# Fitting a nanobody to a bacterial polymerase domain

How does a small binder hold a surface where greasy and charged groups sit side by side? Covering hydrocarbon is generally favorable, but a polar group stripped of its water needs a new partner. Our target, an NTPase domain-containing DNA polymerase III alpha subunit protein from Sulfurimonas, poses this problem across a patch of helices, strands and loops.

Target sequence: MSNKYHYKAYKEGLLQRMAIQGLREKIDPSDENYAEYEKVIKKEISTLEKIKFDGYMLLLADVVLVSREISGFVSCFGSIQNSLTAFVLDIVDVYEFDKNNFKNFTPFAKKPVVNILISSYANGGCVGYIKHKYPDLIKKVKKRTIIFNDDLIIKFIDLGIEIKVKETQE

Starting nanobody: QVQLVETGGGLVQPGGSLRLSCTASGFISKNYLPTWYRQAPGKQRELVAVINSGGTYTNYTDSVRGRFTISRDNTKNMVYLQMNSLKPEDTAVYYCNVTYSSSWGQGTQVTVSS

Predicted structure:
Amino acid sequence: MSNKYHYKAYKEGLLQRMAIQGLREKIDPSDENYAEYEKVIKKEISTLEKIKFDGYMLLLADVVLVSREISGFVSCFGSIQNSLTAFVLDIVDVYEFDKNNFKNFTPFAKKPVVNILISSYANGGCVGYIKHKYPDLIKKVKKRTIIFNDDLIIKFIDLGIEIKVKETQE
Amino acid sequence: QVQLVETGGGLVQPGGSLRLSCTASGFISKNYLPTWYRQAPGKQRELVAVINSGGTYTNYTDSVRGRFTISRDNTKNMVYLQMNSLKPEDTAVYYCNVTYSSSWGQGTQVTVSS
């Protein structure tokens, strides 16, 4: 399946069901903007489905969860940083909300790069998990970098390079 | 939106102590990773300390290890940096962040001077 997990995720509506459940777990339903958060998430997911990235969002949620268990800490950022869907799925730690200007998630201009900050001792375990669970999606593994066909790059990084990545705004 | 407010800086003599505080608000996961950075004049911002959500993992840049302690109080949504045995080379503006946020607060100035 060249579209990876997109076909299954799309047919089952899995990303939307998980994201709406994640929203309910994180945000009080009495929040005056709750309906707007749902609207933003649904629009993001429609965009992600159109570009066939919905399966990779599920992959990222799984990878971040397992990496947190292996490493003891995780911080995930990069091309998905501004996604409310990524926030409610526990992929990213913060979401920059602007009450006066709700931003839509825009398609990637370039192949997305996602950085996952972990302890250096966790590198082998995190890379090994991905190789074991998603072998058919992997084009190349180079040390801490995993290239998923032409669709996604995941980079495991340590604390010493974090500030440079944020400042260059890749 | 995520907002970060740093307090507790000041002027102190070498060997002195300060305790910095950080308040973070906005859409922030309980799994977020509080981090202290500092920036001296004319230099790039550098990582100082990090703590995980449960407080079970901490790490420090080598130049402050053993002198600085990061901690957190999740009930008050506060992050702290206890700075002991301060040296002139610790002089900088100190910032807290949640590692993902591209937003920075104004920081708090720490000046160590004899």

Every structure and binding outcome here comes from computational prediction, and none has been measured in an experiment. Residues are numbered sequentially along each chain, without an antibody numbering scheme.

The nanobody begins with CDR1 along the target's D93 to Y95, CDR2 beside its G72 and F73, and CDR3 against its F77 and V94. Each variant is made from, and compared with, the best design so far.

## Aliphatic side chains in CDR3 and CDR1

Q: What does V98F do in CDR3?

A: It is predicted to destabilize the complex severely. The binder's V98 rests against the target's V94, and with phenylalanine there is no reliable binding pose. A spot that suits a compact valine may lack room for a ring.

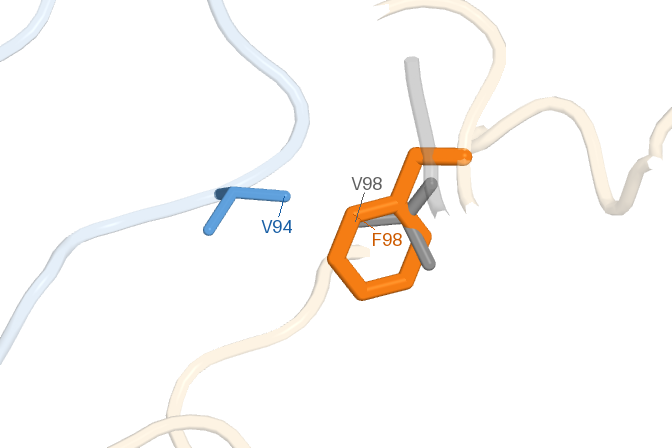
V98F beside the target's V94, with the old side chain in gray, the new one in orange and target residues in blue. Only one of the repeated predictions is pictured each time, with dashes for its possible hydrogen bonds; only those that persist from model to model count as bonds in the text.

Q: How does L33G in CDR1 fare?

A: Predicted affinity is about the same, so the starting design stays. Leucine lies against the target's F73 and S75, whereas glycine only grazes its F73 and D93. The pose shifts, and new contacts may compensate: the binder's S29 hydrogen-bonds to the target's D90, while the binder's Q44 and V50 meet the target's K164 and F73, respectively.

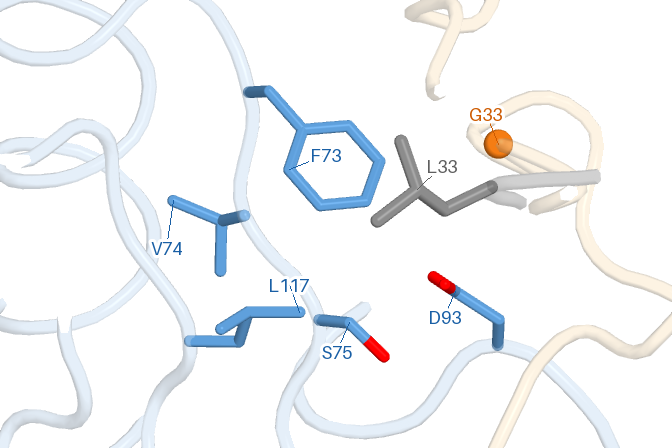
L33G with the target's F73, S75 and D93.

Q: What about I28V, also in CDR1?

A: This variant is predicted to bind far more weakly. The binder's I28 touches the target's V94, and removing a single carbon leaves the docking uncertain. The fit may be very exact, though that one contact hardly explains so large a loss.

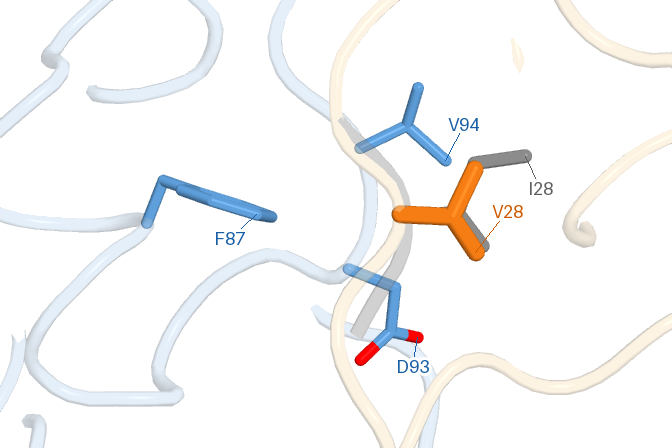
I28V with the target's F87, D93 and V94.

Q: And I28Y?

A: Predicted affinity falls sharply. Tyrosine replaces the branched side chain next to the target's V94 with a broad ring, and no dependable pose emerges. Since both smaller and larger residues lose, isoleucine's particular shape probably matters.

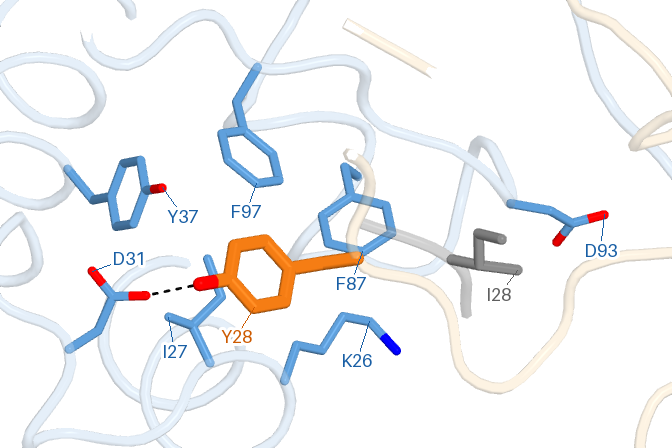
I28Y among target residues including I27, Y37, F87 and D93.

## The binder's aromatic side chains

Q: What follows from Y100D in CDR3?

A: The mutation is expected to hurt badly. The binder's Y100 leans on the target's F77, while the aspartate variant cannot be placed with confidence. A negative charge is costly to shield from water, which may make it a poor neighbor for that ring.

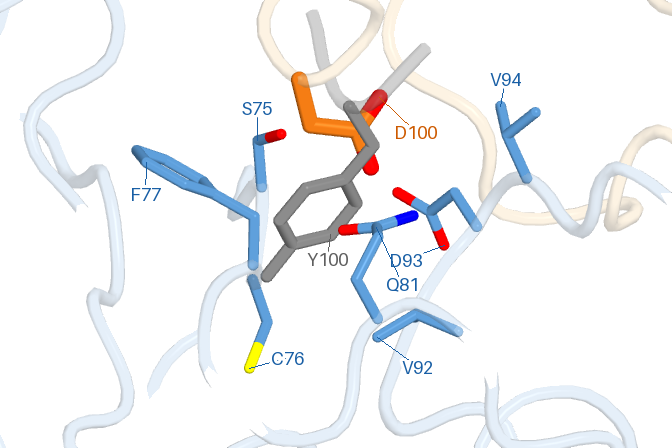
Y100D with target residues including S75, F77 and Q81.

Q: What is the effect of F27H in CDR1?

A: The variant is predicted to bind worse. The binder's F27 nestles among the target's I27, Y37, L84, F87 and Y95, and shares a backbone hydrogen bond with that Y95. Histidine yields no trustworthy pose, plausibly because its smaller, polar ring suits this oily pocket less well.

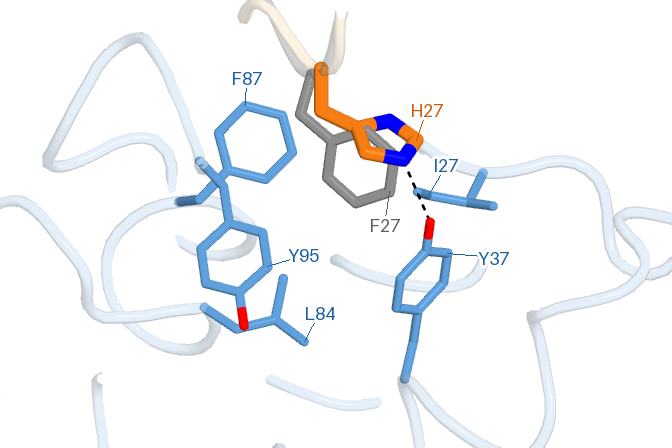
F27H with the target's I27, Y37, L84, F87 and Y95.

Q: How does Y100K compare?

A: Predicted affinity decreases, though less than with aspartate. The tyrosine's contact with the target's F77 again gives way to an uncertain pose. Neither sign of charge appears welcome, although lysine's hydrocarbon stem may soften the penalty.

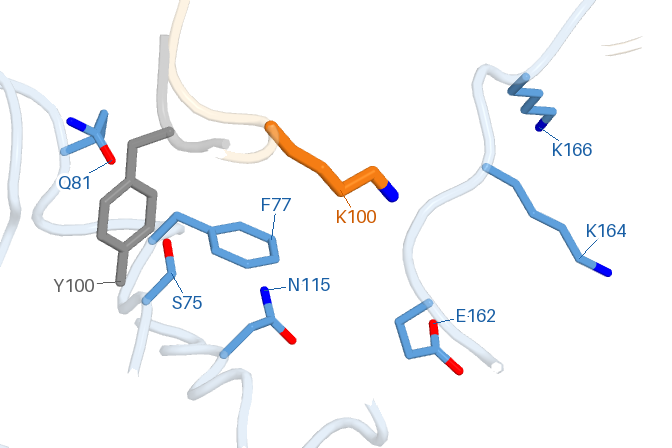
Y100K with target residues including S75, F77 and E162.

Q: What happens when I28V, Y57F and T99N, one in each CDR, come together?

A: The trio is predicted to destabilize the complex greatly. Beforehand, the binder's I28 meets the target's V94, the binder's Y57 sits on the target's F73, and the binder's T99 brushes the target's S75. Afterward, no pose is convincing. I28V alone causes a large predicted loss, so we cannot judge the other two mutations.

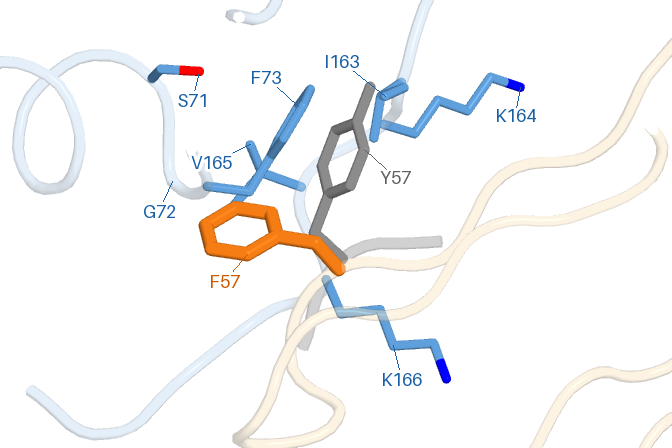
Y57F with target residues including S71, G72 and F73.

## Around the target's R68 and L159

Q: What does N31Y bring to CDR1?

A: This variant is predicted to bind more tightly and becomes the best design so far. Asparagine contacts the target's R68, and tyrosine reaches both that residue and the target's D90. A broad ring with a polar tip suits such charged neighbors, which may outweigh the contact lost between the binder's L33 and the target's S75.

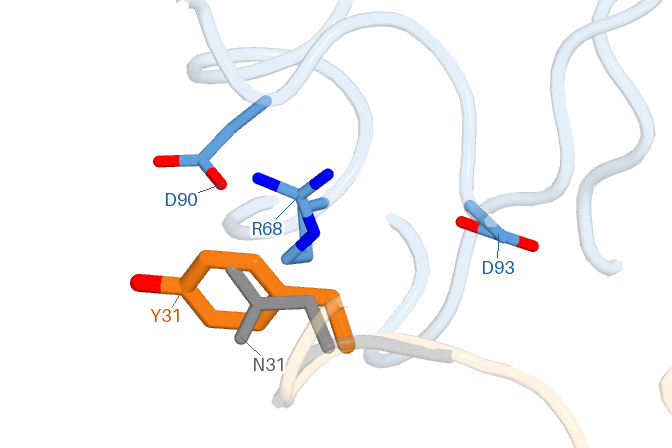
N31Y with the target's R68, D90 and D93.

Q: With Y31 in place, what do P34M in CDR1, T58I in CDR2 and T99L in CDR3 do?

A: Together they are predicted to stabilize the complex, and all three carry forward. The binder's position 34 has no lasting target contact before or after. Its position 58, previously unengaged, now meets the target's K166, and its position 99 goes from skimming the target's S75 to resting on the target's L159.

The binder's S29 and S101 also gain hydrogen bonds to the target's D93 and E96, respectively. Added hydrocarbon contact or a change in loop shape could contribute, but no single mutation can take the credit.

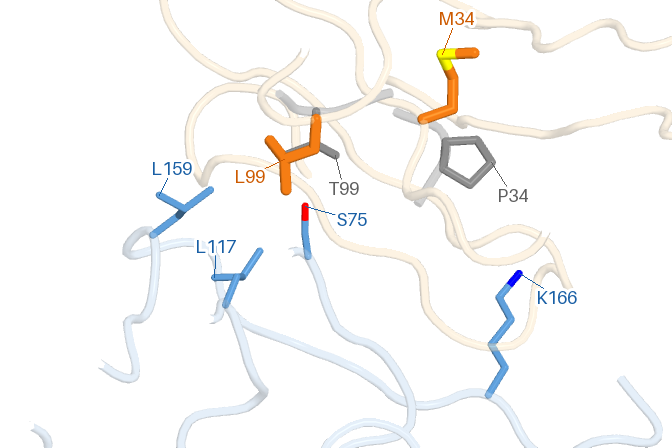
T99L and P34M with the target's S75, L117, L159 and K166.

## CDR3 beside the target's S75

Q: On this background, what does Y100N do?

A: Predicted affinity increases, making this the best design so far. Tyrosine by now touches the target's S75, F77 and L117. Asparagine gives up L117, keeps F77 and forms a hydrogen bond to S75, while the binder's V2 loses its side-chain contact with the target's E96.

Asparagine is close to aspartate in size but neutral, so it may supply a polar partner without the cost of burying a charge. That comparison is imperfect, because the charged variants use an earlier background.

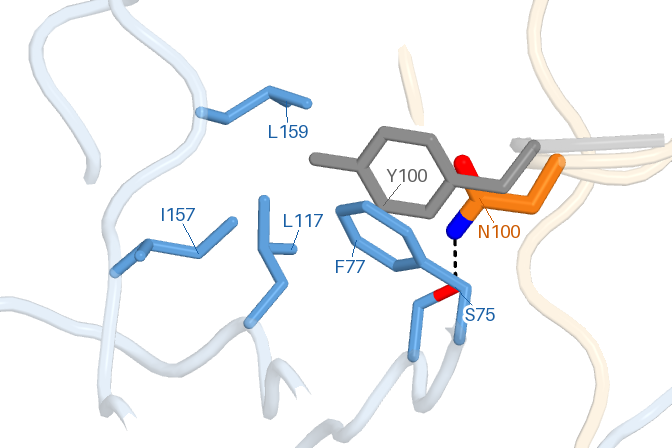
Y100N with target residues including S75, F77 and L117.

Q: What comes of L99Y, one position along?

A: It is predicted to bind much worse. In the best design so far, the binder's L99 only lightly touches the target's S75, L117 and L159, yet tyrosine leaves no credible pose. Light contact need not mean spare room, and a rigid ring may crowd the site.

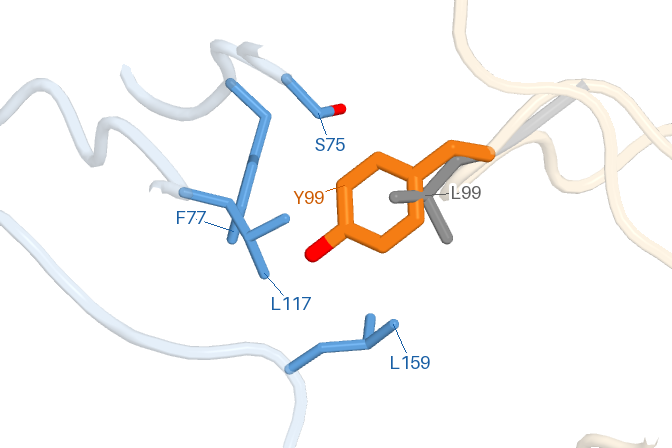
L99Y laid onto the earlier design's pose, with the target's S75, F77, L117 and L159.

Q: And L99E?

A: This is expected to hurt severely too, and the docking becomes uncertain. Glutamate would bring a charge to where leucine brushes the target's greasy L117 and L159. Together, the two variants suggest a preference for a nonpolar side chain of moderate size.

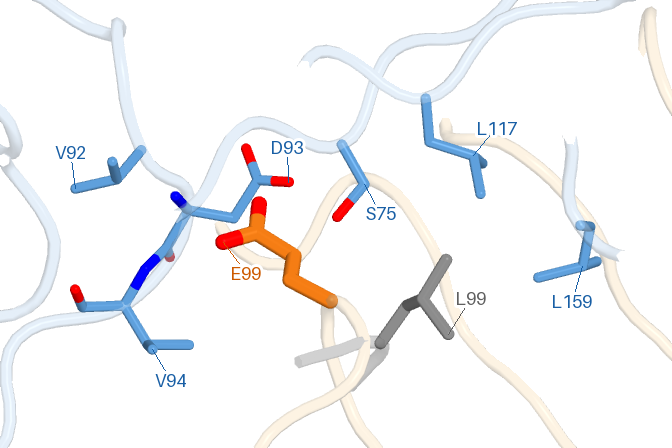
L99E laid onto the earlier design's pose, with target residues including S75, D93, L117 and L159.

Q: What does N100S do?

A: Predicted affinity drops steeply, with no well-defined pose. Serine is neutral and polar, but it may be too short to reproduce asparagine's hydrogen bond to the target's S75 and its contact with the target's F77. Reach seems to matter alongside neutrality.

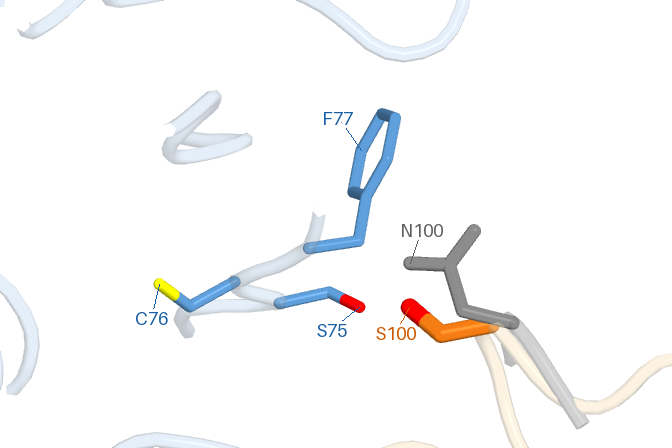
N100S laid onto the earlier design's pose, with the target's S75, C76 and F77.

## The CDR1 and CDR2 face

Q: What difference does L33I make in CDR1?

A: The variant is predicted to bind better and takes over as the best design so far. Both isomers contact the target's F73, but now the binder's V50 and L99 join them there. The binder's V2 regains the target's E96, while the binder's Y32 leaves the target's D93.

Since glycine is tolerated in the starting design, bulk alone is an unlikely explanation. Isoleucine's branching may instead help neighboring side chains settle around the target's ring.

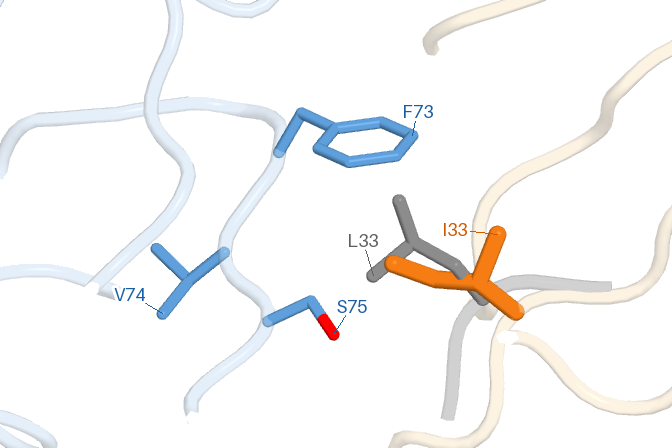
L33I with the target's F73, V74 and S75.

Q: What about S53A in CDR2?

A: Predicted affinity is essentially unchanged, and the mutation is not kept. Neither serine nor alanine makes a persistent target contact, so the hydroxyl seems dispensable. Elsewhere, the binder's Q1 gains a hydrogen bond to the backbone of the target's F97, without evident benefit.

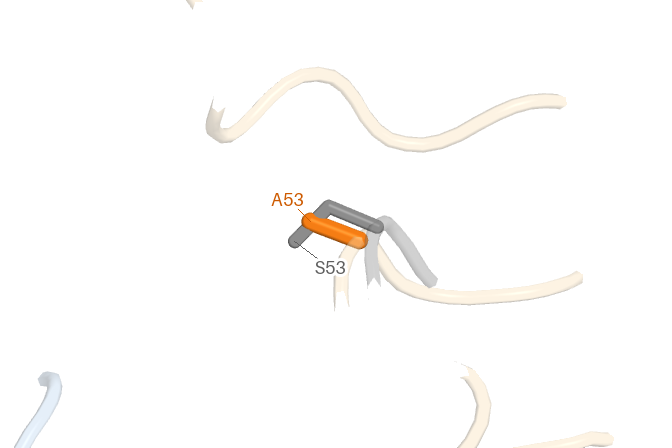
S53A, with no target residue close enough to be drawn.

## What this target wants

The best design overall carries N31Y, L33I, P34M, T58I, T99L and Y100N. It is predicted to bind far more tightly than the starting nanobody, with a confidently modelled interface.

Final nanobody: QVQLVETGGGLVQPGGSLRLSCTASGFISKYYIMTWYRQAPGKQRELVAVINSGGTYINYTDSVRGRFTISRDNTKNMVYLQMNSLKPEDTAVYYCNVLNSSSWGQGTQVTVSS

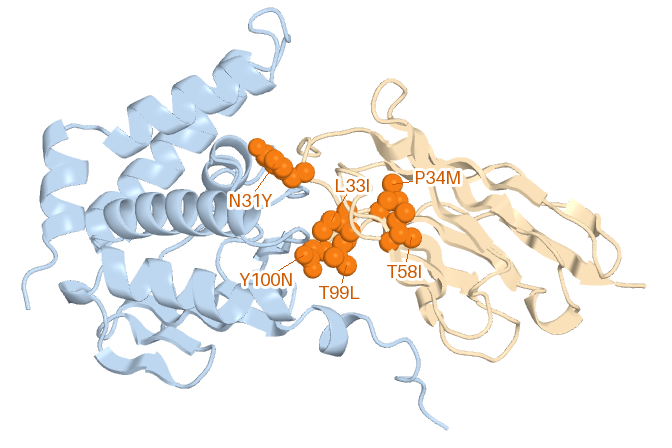
The whole final complex, with the target in pale blue, the binder in pale orange and side chains that differ from the start as orange spheres.

The predictions favor closely fitted hydrophobic groups. The binder's F27 fills the pocket of the target's I27, Y37, L84, F87 and Y95. The binder's I33, V50, Y57 and L99 gather around the target's F73, and its compact V98 meets the target's V94. Isoleucine remains preferred at binder position 28, although its contact is not evident in the final model.

Polar parts of the target favor partners with suitable reach: the binder's Y31 beside the target's R68 and D90, and its neutral N100 bonded to the target's S75. In the final model, the binder's S29 hydrogen-bonds to the target's D93, its N52 to the backbone of the target's G72, and its S101 to S103 to the target's E96, though no variant mutates these residues.

On the binder, the predictions argue against histidine at 27, valine or tyrosine at 28, a bulky ring at 98 or 99, acid at 99, and either a charge or a short serine at 100.